# Side chains at the interface of a chlorite dismutase minibinder

The starting design is a 65-residue, three-helix minibinder modelled against chlorite dismutase from Pseudomonadota.

Target sequence: MNQEIEKKTDGKNAKLKKNNPSVDLSEKGMKDGRPISIDRRLFMKFTSFDQCENIEAVTGVLSKEQVEGALYLDANNPNGIGLISLSEDPDYFVKELRDIYNSPPFSSMVHKDEFDMLGRTYSIGYEPNLEETLFEKPRHKVLNPEYSWAVWYPLQRSKAFYVLPEAKQRQILAEHGSIGKRYGFAGLAADVRLACHGLDKNDNDFIIGLLGPNLFPLSAVVQEMRKTEQTSQFLDNLGPFFVGKVAWQNTLDG

Starting binder sequence: LEGLTDDEQVDVLIEEITEFDDEYGATDADNDAYGEILDSDMSFDEEDLVQTLKDLFAHLKAANS

Helix 2 lies at the center of the interface, where the binder's Glu36 and Asp39 face a basic patch formed by target Arg157 and Arg193. Helix 1 offers acidic side chains to target Arg170 and Lys181, while helix 3 runs along the target loop bearing Tyr126.

All structures here are predicted, and every effect comes from comparing computed assessments of the interface, with nothing measured. Each step edits the working design, the best binder up to that point.

## Helix 2 and its flanks

Step 1. What happens when the starting design receives Asp39→Leu and His59→Tyr?

Result: The predicted loss is large. Binder Asp39 forms salt bridges with target Arg157 and Arg193 and a hydrogen bond with target His176, while binder His59 rests on target Tyr126. The variant cannot be placed reliably. Leucine's inability to pair with arginine is a plausible cause, though either edit could contribute.

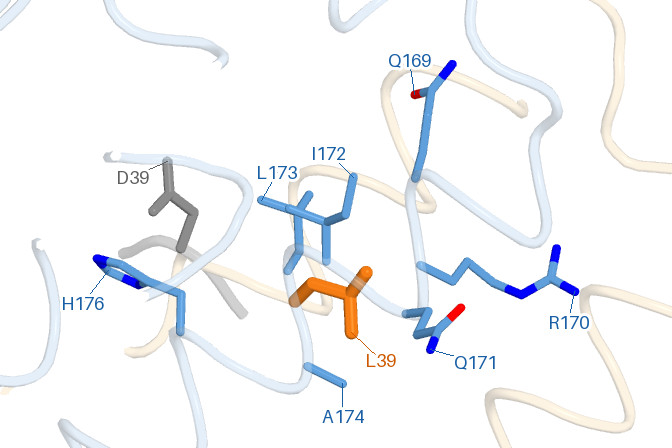
Asp39→Leu is overlaid on the earlier pose, with the old side chain gray, the new one orange and target residues, including Leu173 and His176, blue. Here and below, any dashes link polar atoms that lie close in one sampled model; the text follows the consensus of the predictions, so the two can differ.

Step 2. How do Gly35→Asp and Glu36→Met fare?

Result: The calculation disfavors them. Originally, binder Gly35 grazes target Leu173, and binder Glu36 meets target Ile124 and Arg157. No dependable pose emerges afterward, so a lost salt bridge and crowding at the former glycine remain only possible explanations.

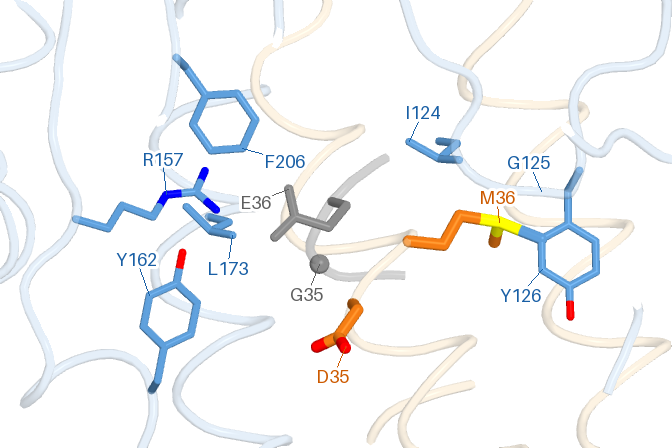
Gly35→Asp and Glu36→Met appear with target Ile124, Arg157 and Leu173.

Step 3. What follows from Asp7→Asn and Asp28→Glu?

Result: The prediction is essentially unchanged, and neither edit is kept. Binder residue 7 trades its salt bridge to target Lys181 for a hydrogen bond, which may be an adequate substitute. Binder residue 28 still holds a negative charge near target Glu166.

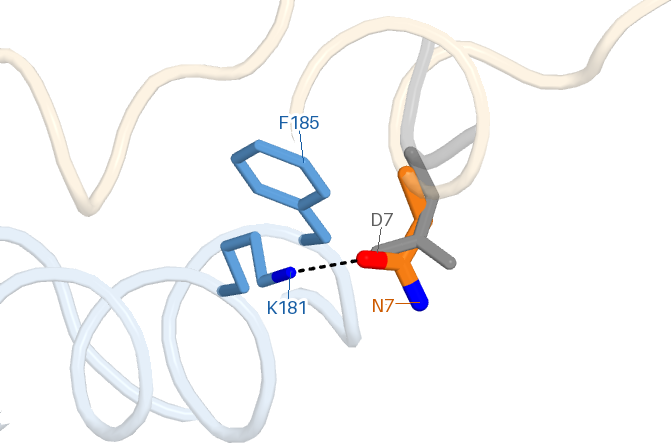
Asp7→Asn is shown beside target Lys181 and Phe185.

Step 4. What is the effect of Glu36→Asp with Asp55→Trp?

Result: This pair brings a predicted loss. Binder Glu36 reaches target Arg157, and binder Asp55 lies against target Met30 and Tyr126, but the variant's placement is uncertain. The shorter acid may reach less well, or tryptophan may be too bulky.

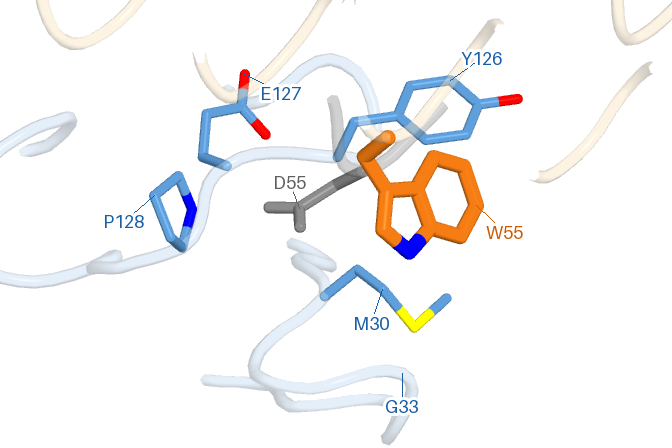
Asp55→Trp is drawn with target Met30, Tyr126 and Pro128.

## Around the target's Lys181 and Arg193

Step 5. What does Asp41→Gln do on its own?

Result: It gives a large predicted gain and enters the working design. Binder Asp41 lies against target Asp191, Val192 and Arg193, hydrogen bonding to that arginine's backbone. Gln41 instead rests on target Gly177 and Lys181. Its neighbors adjust too: binder Glu36 gains a salt bridge to target Arg193, and binder Met42 moves from target Glu127 to Gly180. Removing a negative charge beside target Asp191 may allow this better seating.

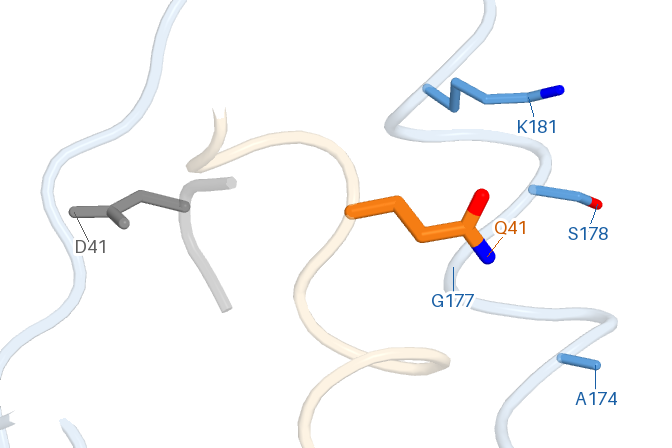
Asp41→Gln is shown near target Gly177 and Lys181, with the old binder overlaid on the new pose.

Step 6. How does the design respond to Gln41→Glu and Glu46→Trp?

Result: The pair is strongly disfavored. Binder Glu41 forms a salt bridge with target Lys181 but leaves target Gly177, and Trp46 adds target Lys181 to that position's contact with target Phe185. Meanwhile, binder Val10 loses both Lys181 and Phe185 on the target. Tryptophan may displace it, or position 41 may need to stay neutral. Either way, an added salt bridge does not guarantee a gain.

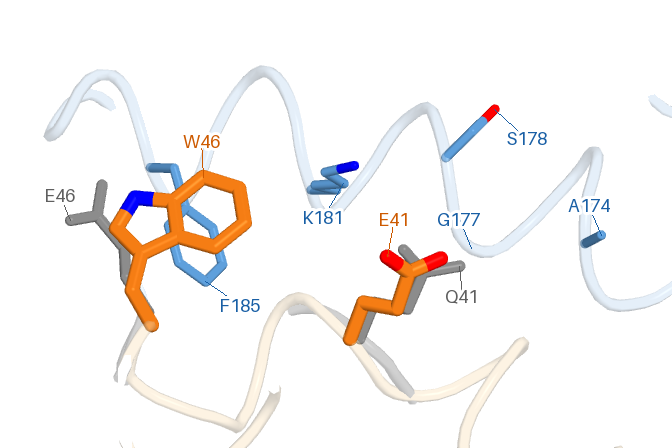
Gln41→Glu and Glu46→Trp appear with target Gly177, Lys181 and Phe185.

Step 7. What comes of Glu36→Met with Asp39→Tyr?

Result: A large predicted loss follows. In the working design, both acids pair with target Arg157 and Arg193. The variant has no trustworthy pose, plausibly because neither replacement can balance those positive charges.

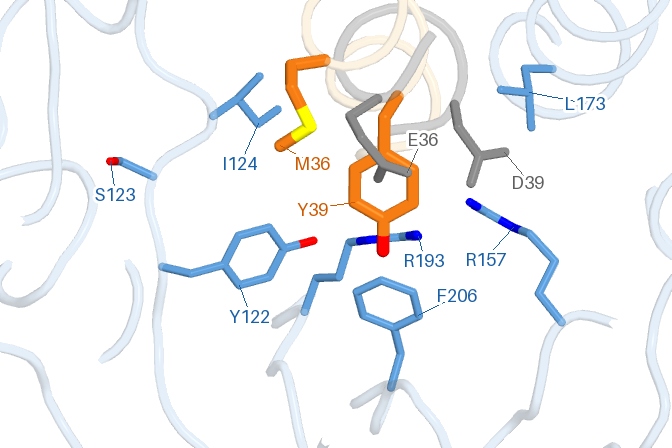
Glu36→Met and Asp39→Tyr are overlaid on the earlier pose near target Ile124, Arg157 and Arg193.

## From the target's Tyr126 loop to Glu166 and Arg170

Step 8. How does Asp55→Met compare?

Result: It comes out about even and is not kept. Methionine preserves the contact with target Met30 and adds packing on target Tyr126. However, binder His59 loses a hydrogen bond to that tyrosine and binder Val10 leaves target Phe185, so the changes may cancel.

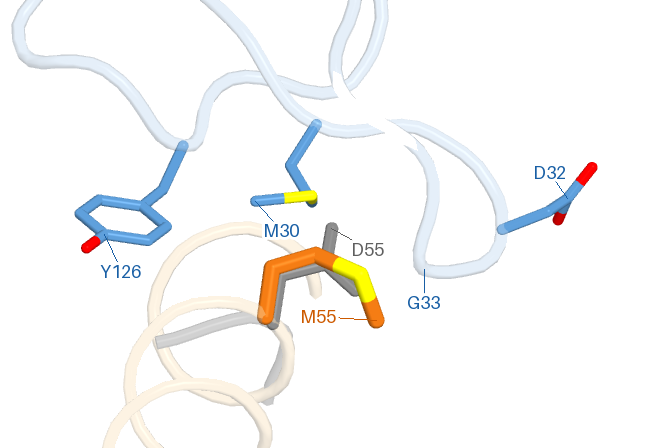
Asp55→Met is shown with target Met30 and Tyr126.

Step 9. What do Asp21→Ile and Asp30→Glu do together?

Result: The calculation favors them, and both are carried forward. Binder residue 21 gives up a salt bridge to target Arg170, and residue 30 a hydrogen bond to target Tyr126, each now only brushing its partner. Those losses do not explain the gain. It may arise elsewhere, since binder Asn31 now hydrogen bonds to target Arg170, and binder Glu36 to target Tyr122.

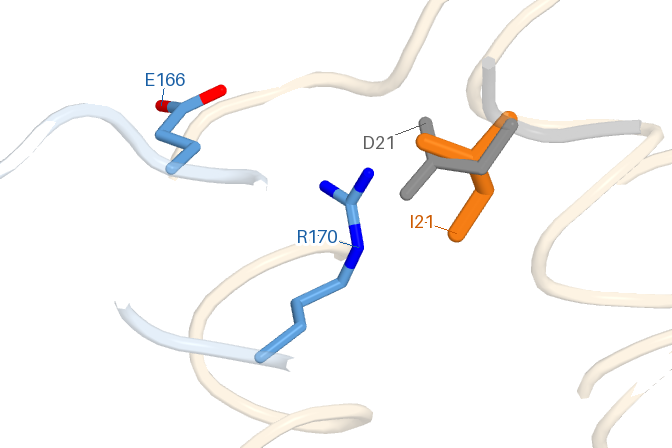
Asp21→Ile appears near target Glu166 and Arg170.

Step 10. What happens with Glu36→Lys and Leu49→Val?

Result: The outcome is a predicted loss. Binder Lys36 still touches target Ile124 but lacks glutamate's hydrogen bond to target Tyr122 and salt bridge to target Arg193. Binder Val49 settles against target Phe185, which leucine only skims. Charge reversal beside the arginines is the likelier cause, although it is not tested alone.

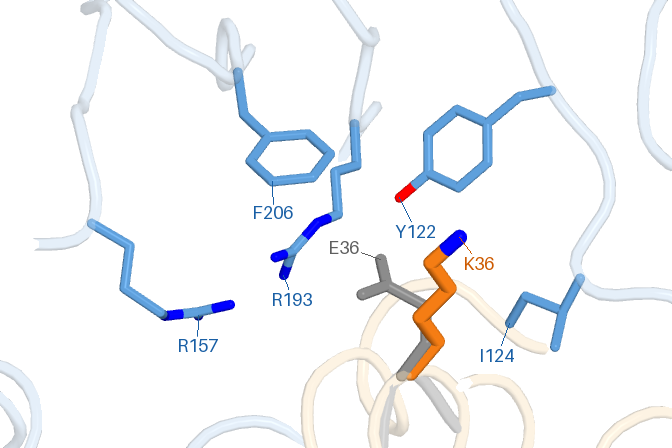
Glu36→Lys is drawn with target Tyr122, Ile124, Arg157 and Arg193.

Step 11. How do Asp22→Gln and Glu30→Phe fare?

Result: They are disfavored by the calculation. Binder Phe30 contacts target Tyr126 more fully than glutamate does, but binder residue 22 loses its salt bridge to target Arg170. With Asp21 already gone from the binder, this remaining charge pair may matter more than added aromatic packing.

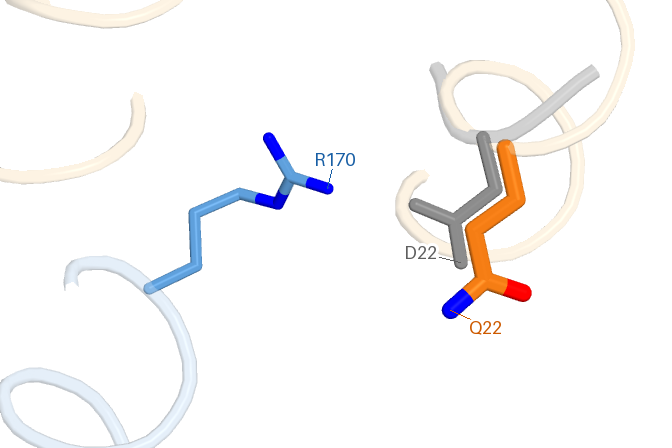
Asp22→Gln is shown beside target Arg170.

Step 12. What is the effect of Leu56→Arg alone?

Result: This single edit causes a large predicted loss. Like leucine, arginine lies against target Tyr126, and it even adds a hydrogen bond. Yet binder Gln51, Asp55 and His59 lose their packing on target Pro128, Met30 and Tyr126, respectively. The long, charged side chain appears to unsettle helix 3.

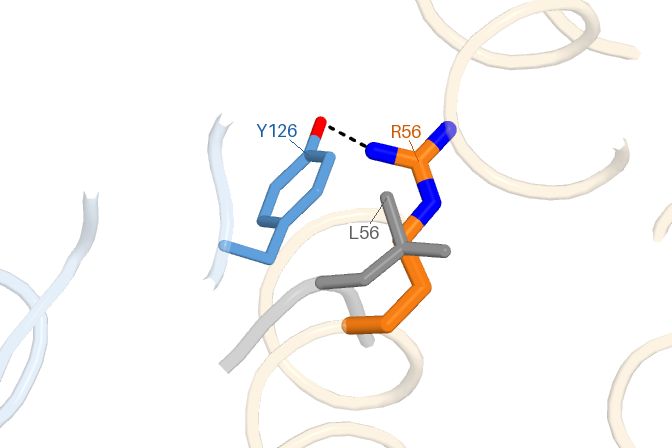
Leu56→Arg appears next to target Tyr126.

Step 13. What follows from Glu16→Gln?

Result: The prediction hardly moves, and the edit is set aside. Neither side chain at this helix 1 position holds a lasting contact with the target, which probably explains the indifference.

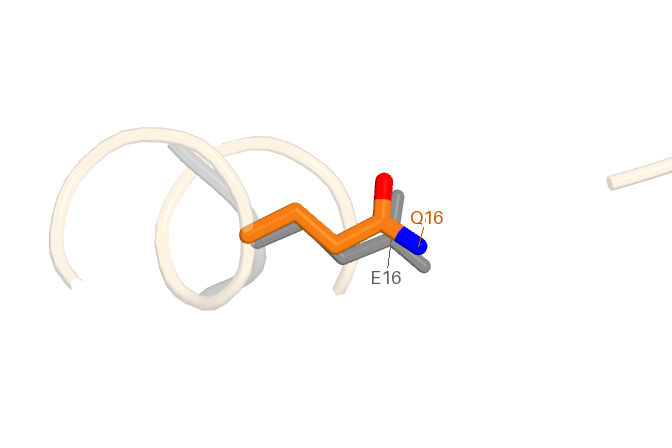
Glu16→Gln is shown with no target residue close enough to draw.

Step 14. What does Asp28→Glu do by itself?

Result: It makes no appreciable predicted difference, so aspartate stays. Binder Asp28 sits near the like charge of target Glu166, which the longer glutamate only grazes. As in step 3, exchanging one acid for another here seems to matter little.

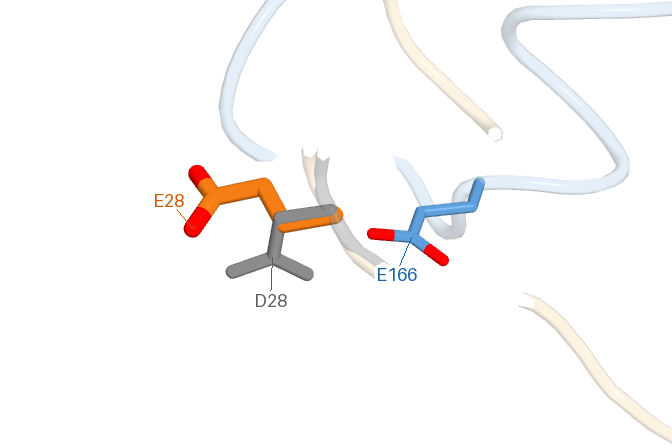
Asp28→Glu is drawn near target Glu166.

## The contact faces of helices 2 and 3

Step 15. How does the design respond to Glu36→Tyr and Asp39→Phe?

Result: The calculation disfavors the pair. Binder Tyr36 lies against target Tyr122, Ile124 and Phe206, and binder Phe39 against target Leu173, His176, Arg193 and Gln230. The rings find room, but the acids' salt bridges and hydrogen bonds disappear. This suggests that packing cannot replace charge pairing at the basic patch.

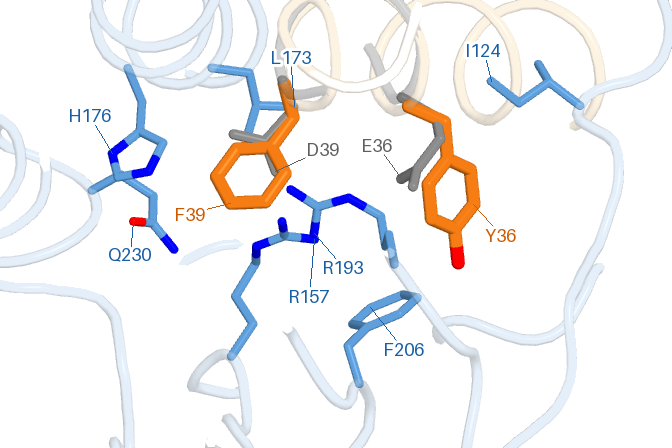
Glu36→Tyr and Asp39→Phe appear with target Arg157, His176, Arg193 and Phe206.

Step 16. What comes of Asp11→Gln with Ala33→Trp?

Result: Together they produce a predicted loss. Binder residue 11 loses its salt bridge to target Lys181. Binder Trp33 keeps alanine's contact with target Tyr126 and extends to target Ile124, which binder Phe44 no longer touches. The missing charge, the added bulk or both may be responsible.

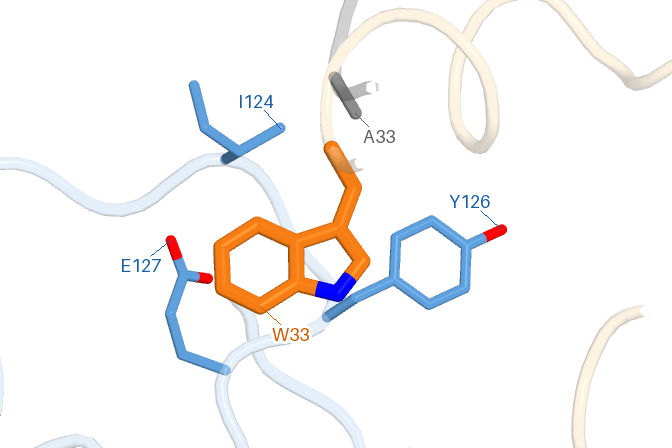
Ala33→Trp is shown with target Ile124, Tyr126 and Glu127.

Step 17. What happens with Asn31→His and Asp55→Asn?

Result: There is a predicted gain, and both edits join the working design. Binder residue 31 stays against target Glu166 but exchanges hydrogen bonds to target Glu166 and Arg170 for one to target Gln169. Binder residue 55, previously resting only on target Met30, now touches target Met30 and Tyr126 and hydrogen bonds to their backbone. An amide can donate hydrogen bonds where a carboxylate cannot, which may help, but neither edit can be credited alone.

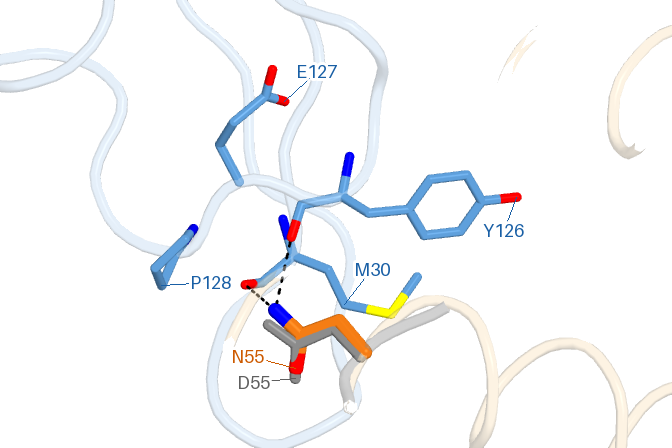
Asp55→Asn is drawn with target Met30, Tyr126, Glu127 and Pro128.

Step 18. How do Glu36→Lys and Thr52→Tyr compare?

Result: This combination is disfavored. Binder residue 52 leaves target Tyr126 for target Glu127 and Pro128, adding a hydrogen bond to target Thr133, while binder Asn55 loses its packing on target Met30. Binder Lys36 again forfeits the links to target Tyr122 and Arg193. The parallel with step 10 points to charge reversal, though tyrosine may contribute.

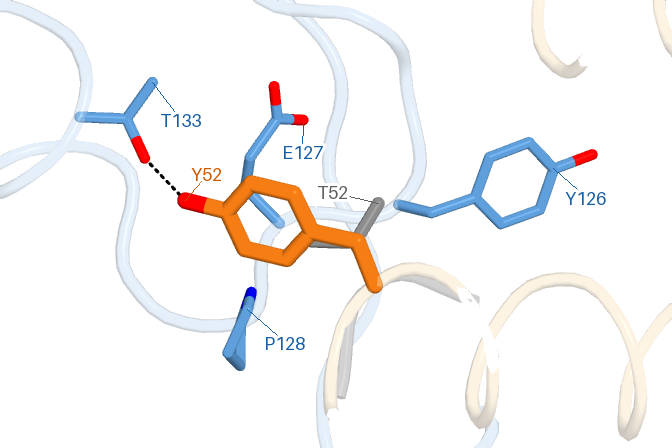
Thr52→Tyr appears with target Tyr126, Glu127, Pro128 and Thr133.

## The whole interface

The best design of the series carries Asp21→Ile, Asp30→Glu, Asn31→His, Asp41→Gln and Asp55→Asn. It shows a large predicted gain over the start, and its interface is modelled with confidence.

Final binder sequence: LEGLTDDEQVDVLIEEITEFIDEYGATDAEHDAYGEILDSQMSFDEEDLVQTLKNLFAHLKAANS

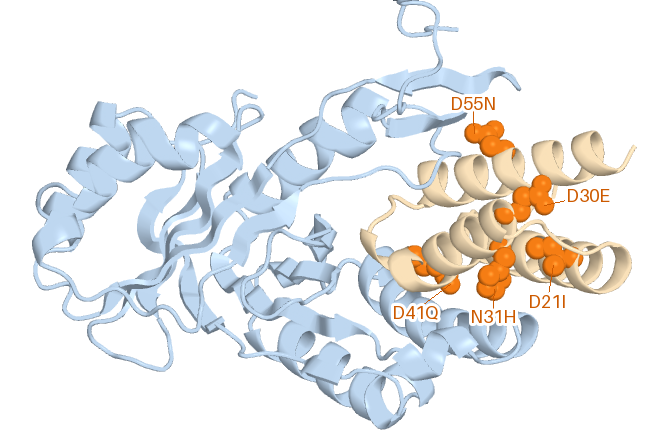
The final complex is shown with the target pale blue, the binder pale orange and the side chains that differ from the start as orange spheres.

The predictions favor an acidic center on helix 2, with binder Glu36 and Asp39 facing the target's Arg157 and Arg193 patch. Every variant that alters either acid loses ground, although each contains two edits. Binder Asp11 and Asp22 also appear worth keeping opposite target Lys181 and Arg170, again on evidence from paired edits.

Around that center, the calculation prefers several uncharged side chains. The clearest cases are binder Gln41, against target Gly177 and Lys181, and hydrophobic binder Leu56, against target Tyr126. On the binder's flanks, His31 with Asn55 is favored as a hydrogen-bonding pair of edits, and Ile21 with Glu30 is favored for less evident reasons. Binder positions 16 and 28 tolerate the conservative edits tried.

The predictions argue against a positive charge at binder position 36 or 56, an acid at 41, and trading the central salt bridges for hydrophobic bulk. A new contact is best judged together with the neighboring contacts it costs.